Fitting a minibinder to a Pseudomonas Suppressor of fused-like domain

The surface this binder covers runs from the target's N-terminal tail, along a helix and across a loop to the neighbouring strands. It is a hydrophobic patch bordered by charged and polar side chains, and it belongs to a Suppressor of fused-like domain-containing protein from Pseudomonas.

Target sequence: MTIPSEQCKAVAKHTLKIFGGELKVQAYYDDFKSLSIDLLTTRDSLHVGVKSIGTIGLSEIPLFDEDGEEFPTRIELCAGALTEEIFWENALASATFFIRKRQRAVMPGDVIAGIFNDYFKSPKMPHIYLTIPFMWNDSYFPQLVFSSLKINWLQCIAIYEEERLFIEKFGGDAFDDLLSDQEINTLDWNRLPVDFSRIN

Starting design, an 84-residue helical minibinder: MFEKLVKALERLAELARDLGLDDEFEEQLFGALFMLADDIEEAEEAKERLLRMVERARDYTPEQKRRLKEEIEREFEELIREAR

Folding the sequences together gives this model.
């Protein structure tokens, strides 16, 4: 067993406080085993049959804006999933490896295309949408300050291609409003896409 | 404390493997490393989490639960005593 850094311990403690439940941690590796990420999971704390998944260590990587300036905040990812959906941990890890490879800052409203294509042949929802966490702690996932670093969490949600195209045209805030107004169950892997016919 | 803690957790992992237990117990042990610090209060919290995990495990026999709980108590009581 390898001793985690003080930053990673702080991330884990912060995440567990928000998720609740009994923690488990497991390392996930990319295809070449050159990169790894630790994933914290808890089960049945949010709801029976639902797991909460959070990354530990993405925040150790500096990210840069399009001008090459280091972004002032660091990130970790989180997701909710049904306990039986074992592909979600791997999908979340894949998202972190995508971000680490590019080192480009990601923000609420961004989409990482095609992540679920690695786990399914022609998935209905192939993309990960990044948004402000809404599932835990009454929709409040507090920022963690560790030394001089400010660490924010982004929630990962599976979305349809037509939803990605809508976000590209109208932005993440408009899409978040559709999700909320239509009471979309983002945990439902078999959900229908949002109804775009109500947009005037 | 961390060097002794890591060795204690490695002994617990070896016991779990000797008992034929799955990866869940090792995942909980790995989780414990993230919760432990030089603070005695956090070491007691980690101990209590591991004891609860063993007690709630539905796939462990009563003998496996007793052996794991006994070893968890022994290892952590040693660590806590030495931290004082």
């Amino acid at each position: 067993m390898t001793i985690p850094s003080e930053q990673c311990k702080a991330v884990a403690k912060h995440t567990l406080k928000i998720f609740g439940g009994e923690l488990k941690v497991q390392a996930y590796y990319d295809d070449f085993k050159s990169l790894s990420i630790d994933l914290l999971t808890t089960r049945d704390s949010l709801h029976v049959g639902v797991k909460s998944i959070g990354t530990i260590g993405l925040s150790e990587i500096p990210l840069f804006d399009e001008d090459g300036e280091e972004f002032p905040t660091r990130i970790e990812l989180c997701a909710g999933a049904l306990t039986e959906e074992i592909f979600w941990e791997n999908a979340l890890a894949s998202a972190t490896f995508f971000i680490r490879k590019r080192q480009r800052a990601v923000m609420p409203g961004d989409v990482i295309a095609g992540i679920f294509n690695d786990y399914f042949k022609s998935p209905k929802m192939p993309h990960i949408y990044l948004t402000i966490p809404f599932m835990w702690n009454d929709s409040y996932f507090p920022q963690l300050v560790f030394s001089s670093l400010k660490i924010n969490w982004l929630q990962c949600i599976a979305i349809y291609e037509e939803e990605r195209l809508f976000i590209e045209k109208f932005g993440g805030d408009a899409f978040d409003d559709l999700l909320s107004d239509q009471e979309i169950n983002t945990l439902d892997w078999n959900r229908l896409p949002v109804d775009f016919s109500r947009i005037n | 404390m961390f060097e002794k803690l890591v060795k204690a957790l490695e002994r617990l992992a070896e016991l779990a493997r000797d008992l034929g237990l799955d990866d869940e117990f090792e995942e909980q042990l790995f989780g414990a490393l993230f919760m432990l610090a030089d603070d005695i209060e956090e070491a007691e919290e980690a101990k209590e989490r591991l004891l609860r995990m063993v007690e709630r495990a539905r796939d462990y026999t009563p003998e496996q639960k007793r052996r794991l709980k006994e070893e968890i108590e022994r290892e952590f009581e040693e660590l806590i005593r030495e931290a004082r």

All structures and binding outcomes here are computed predictions, not measurements. Each variant is built from the best design so far and compared with it. Residues belong to the binder unless marked as the target's.

The first variant, L29K with F34D, comes out behind the starting design in the prediction. Both positions lie on the binder's second helix, where L29 rests against target M1 and F34 nestles among target P4, C8, A12, V25, D38 and I56. The variant cannot be placed reliably, but putting charges into largely nonpolar contacts is a likely cost.

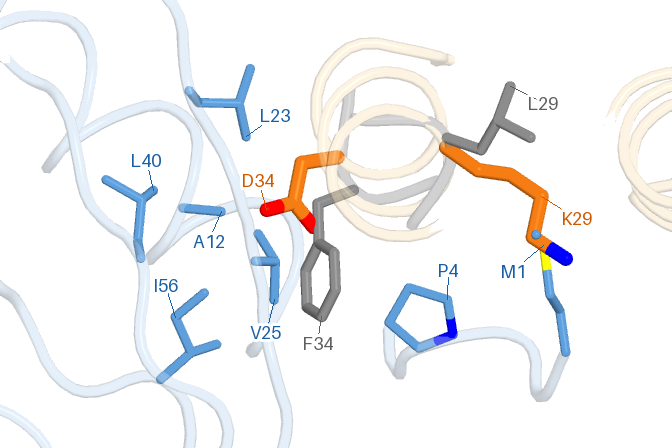
F34D and L29K laid onto the earlier pose near target M1, P4 and V25, with old side chains gray, new ones orange and target residues blue. Dashes in these pictures mark polar contacts in a single prediction; a bond that most other predictions lack is treated as absent in the text.

E27K with F34V is also predicted to bind worse. E27, on the second helix, lies against target K24 and Q26 and makes a backbone hydrogen bond to target V25. The new contacts are uncertain, though lysine may repel target K24, and valine may leave much of the phenylalanine's space empty.

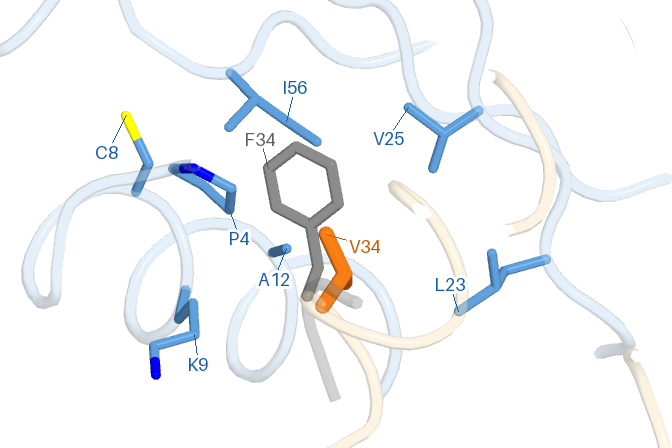
F34V among target P4, C8, A12, V25 and I56.

Pairing G31F with F34I gives a predicted loss. G31, on the same helix, only grazes target L23 and V25. A ring there might crowd the target just as position 34 loses its own, but there is no dependable pose to check this against.

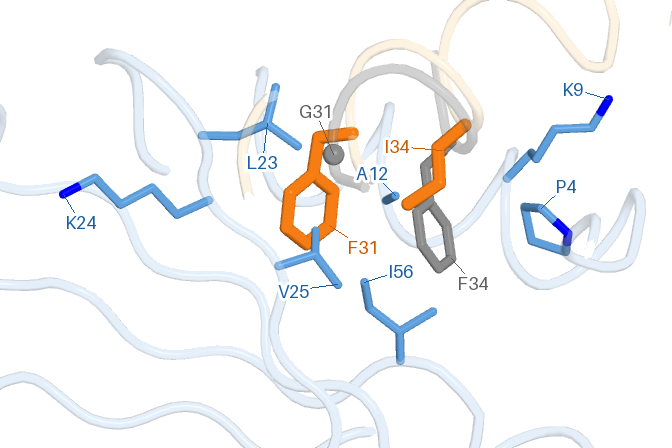
F34I and G31F laid onto the earlier pose, beside target A12, L23 and V25.

E24L with E27K falls behind in the prediction. E24 forms a salt bridge with target K24, so these edits remove both acids beside that lysine and add a positive charge. The variant's placement is unclear, and a charge mismatch is a plausible cause.

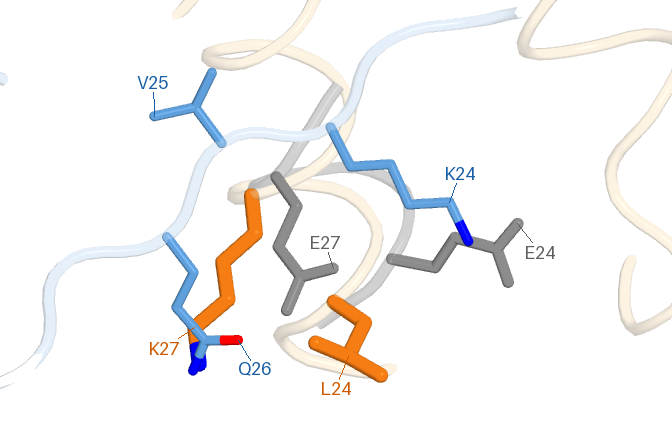
E27K and E24L laid onto the earlier pose, along target K24, V25 and Q26.

F34D alone is predicted to bind worse. This single edit is enough to leave the binder without a convincing position. The phenyl ring spans the target's helix and strands, and a short, charged aspartate probably neither fills that space nor tolerates being buried.

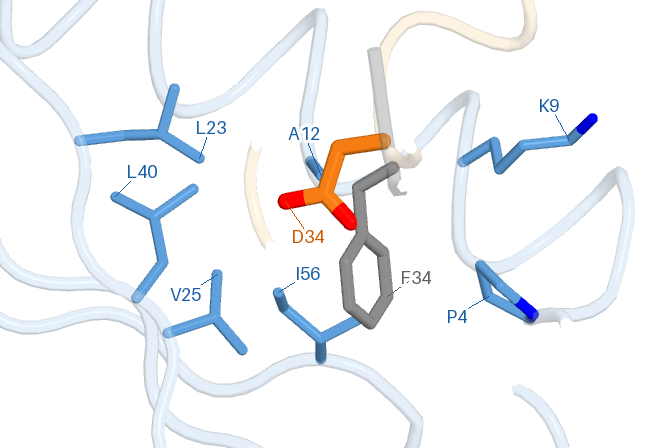
F34D laid onto the earlier pose, facing target P4, A12, V25 and I56.

R52K leaves the prediction about level and is not kept. On the third helix, R52 forms a salt bridge with target E22, whereas the lysine finds no consistent partner. That bridge seems dispensable, perhaps because R56 also pairs with target E22.

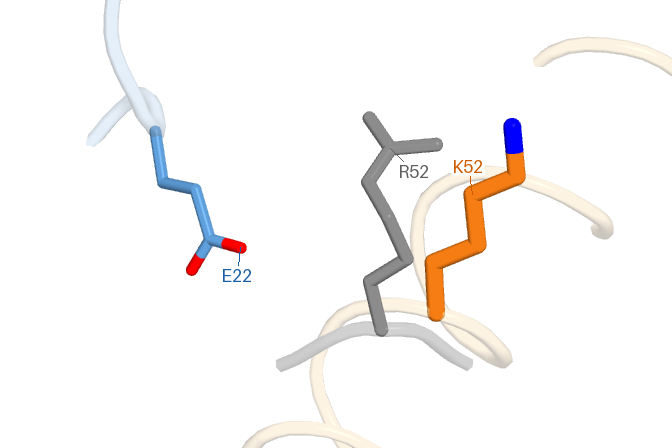
R52K near target E22.

A predicted loss follows from F30G with R52Y. Glycine removes a second-helix ring that lies against target V25, Q26 and D38, and it may also loosen the helix. Tyrosine cannot keep the salt bridge to target E22. No reliable pose emerges, but the tolerance for R52K makes F30G the likelier culprit.

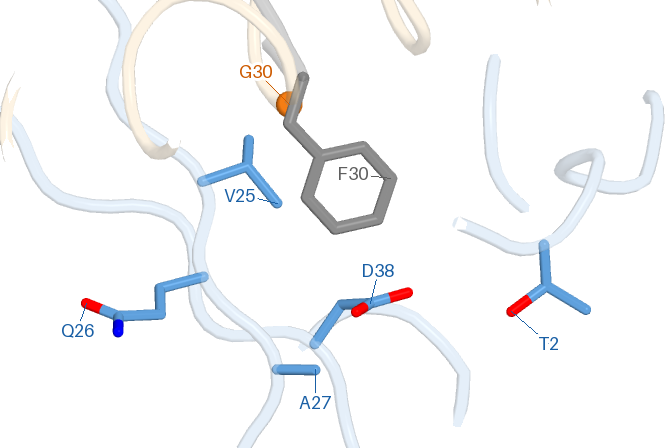
F30G beside target V25, Q26 and D38.

F30Y with G31F comes out behind in the prediction. One edit adds a hydroxyl near target D38, the other a whole ring near target L23 and V25. Neither variant carrying G31F docks convincingly, which suggests crowding at position 31 without isolating it.

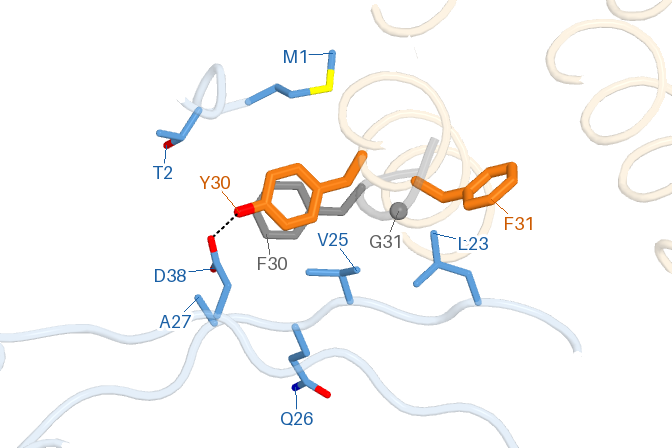
F30Y and G31F with target L23, V25, Q26 and D38.

L29F with R56E is predicted to bind worse, so the starting design stays in place. Phenylalanine adds bulk where leucine meets target M1, while glutamate replaces a third-helix salt bridge to target E22 with possible repulsion. With the pose uncertain, either could be responsible.

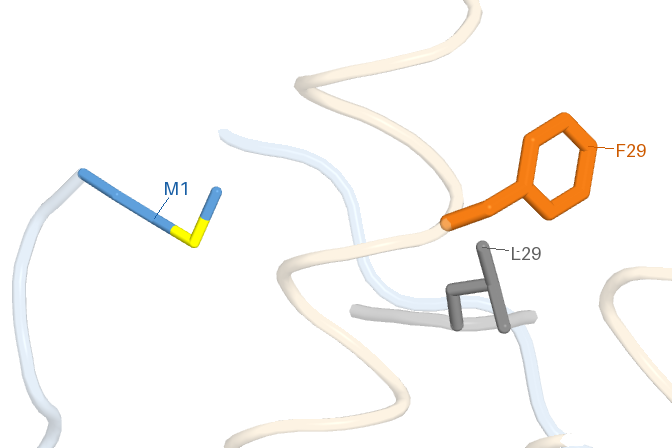
L29F next to target M1.

E27Y comes out ahead in the prediction and becomes the best design so far. Tyrosine keeps the contacts with target K24 and Q26 and the backbone bond to target V25, and it adds a hydrogen bond to target Q26. That bond, along with a broad ring for the target's long side chains to lean on, probably explains the gain.

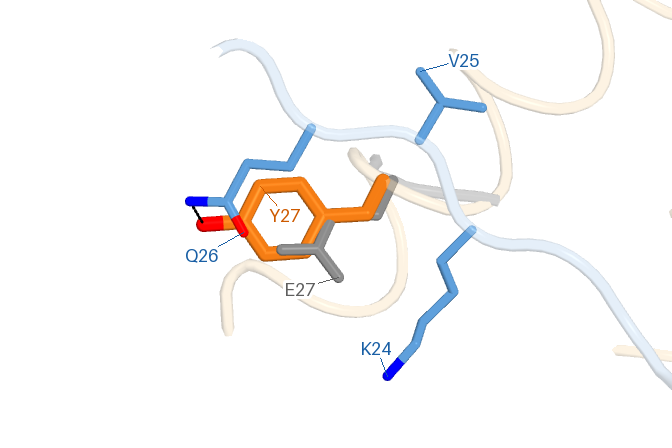
E27Y alongside target K24, V25 and Q26.

Adding F2R and F30Y brings a predicted gain, and both are carried forward. On the first helix, arginine still touches target I3 and gains a salt bridge to target E6, although it sits near the like charge of target K9. Y30 stays against target V25 and D38, reaches target M1, and hydrogen bonds to target D38. Each edit adds a polar partner while keeping its packing, so neither can take sole credit.

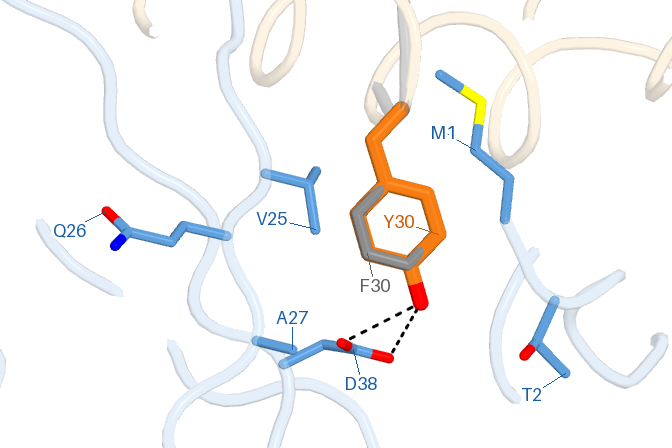
F30Y near target M1, V25 and D38.

Y27D is a predicted loss. Aspartate still touches target K24 and Q26 and keeps the backbone bond, but the hydrogen bond to target Q26 disappears. Both acids now trail tyrosine here, suggesting that its reach and ring matter more than a negative charge near the target's lysine.

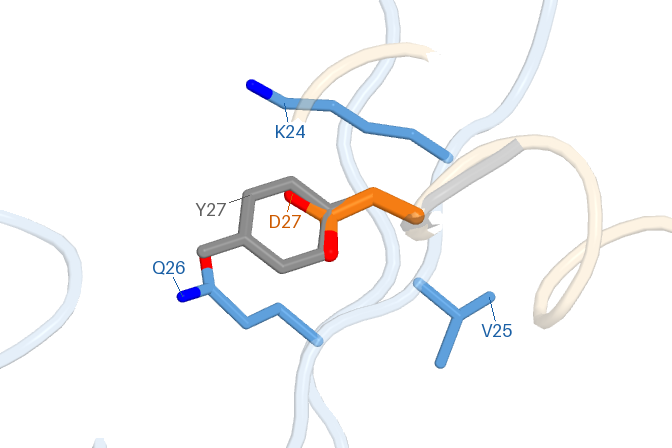
Y27D alongside target K24, V25 and Q26.

M35L with L36F is predicted to bind better and becomes the best design so far. At the end of the second helix, leucine keeps methionine's contacts with target L16 and L23 but gives up target A12 and K13. In the following loop, position 36 retains its backbone hydrogen bond to target K9. These contacts do not explain the gain.

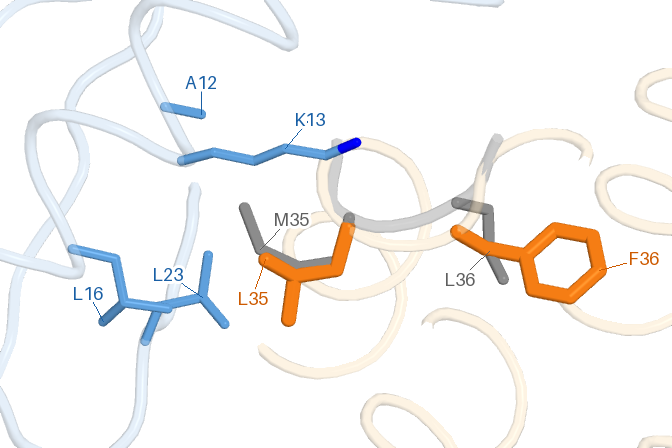
M35L and L36F with target A12, K13, L16 and L23.

Y27E with F34I lands far behind in the prediction. It undoes the tyrosine that bonds to target Q26 and removes the ring lodged between the target's helix and strands. No trustworthy pose remains, as with every other replacement of F34, though both edits may contribute.

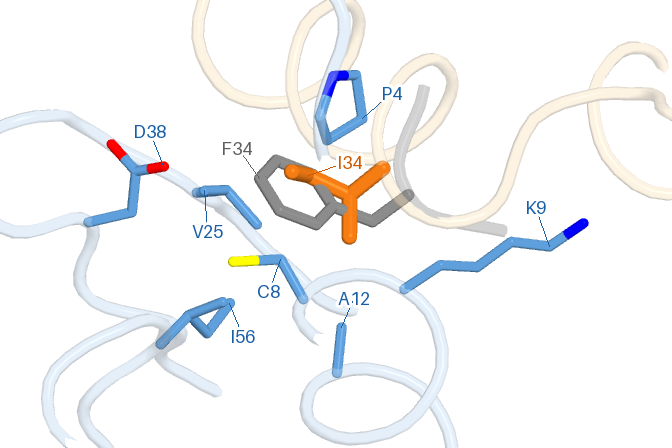
F34I among target P4, C8, A12, V25, D38 and I56.

V6L with Y30W produces a large predicted loss. On the first helix, leucine keeps valine's contact with target M1 but loses target I3, which E3 now touches. Tryptophan meets target M1 and V25 but gives up both the packing and the hydrogen bond with target D38. L9, E10 and L29 all lose their hold on target M1, so the added bulk may be displacing the target's tail.

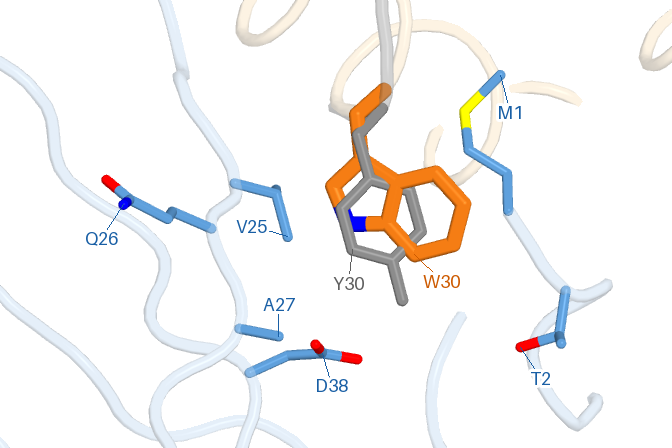
Y30W near target M1, V25 and D38.

L35I with F36G is predicted to bind far better, and both edits are kept. Isoleucine stays against target L23, leaves target L16 and gains a backbone hydrogen bond to target K13. Glycine loses the backbone bond to target K9 and only brushes it, but the binder's D38 and E42 now form salt bridges with that lysine. A more flexible loop may let these acids settle into place, even though the binder's D38 also approaches the like charge of target E6. The two edits' contributions cannot be separated.

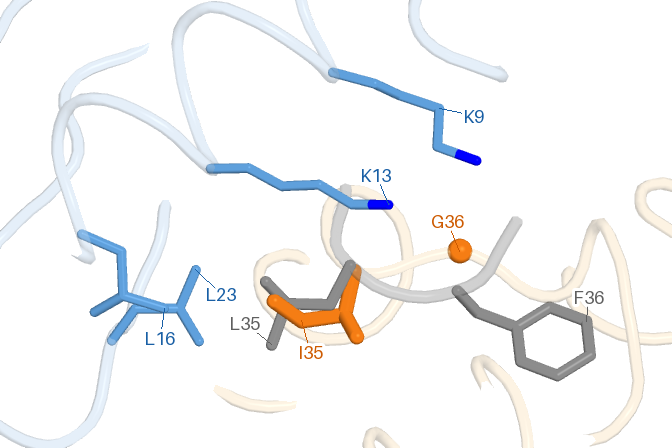
L35I and F36G with target K9, K13, L16 and L23.

That variant is the best overall and is predicted to bind far better than the starting design, from which it differs by F2R, E27Y, F30Y, M35I and L36G.

Final sequence: MREKLVKALERLAELARDLGLDDEFEYQLYGALFIGADDIEEAEEAKERLLRMVERARDYTPEQKRRLKEEIEREFEELIREAR

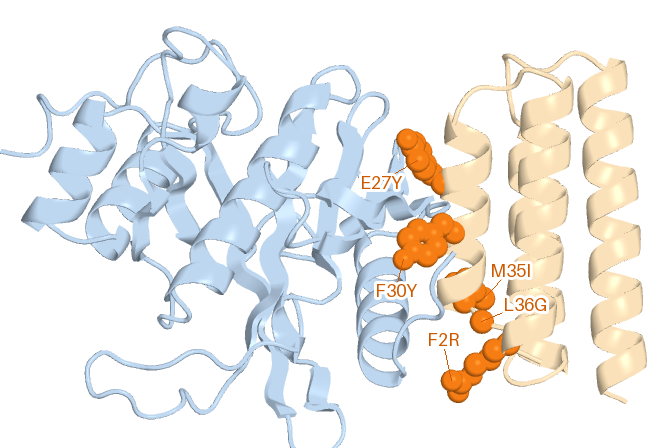
The whole final complex, with the target pale blue, the binder pale orange and side chains that differ from the start as orange spheres.

For this target, the predictions favor an interface carried by aromatic residues on the binder's second helix. Phenylalanine at 34 fills the mostly hydrophobic site between the target's helix and strands, while tyrosines at 27 and 30 combine packing with hydrogen bonds to target Q26 and D38. Single edits support the choices at 27 and 34. The case for Y30, and for ending the helix with I35 and G36, rests on paired edits.

Around that core, the predictions favor complementary charges: R2 for target E6, E24 for target K24, the binder's D38 and E42 for the lysines on the target's helix, and third-helix arginines for target E22, with some latitude at 52. V6, L9 and L29 offer modest aliphatic side chains to the target's tail. The predictions argue against an acid at 27 or 34 and, less directly, against smaller aliphatic residues at 34, lysine at 27, glycine or tryptophan at 30, and a bulky ring at 31.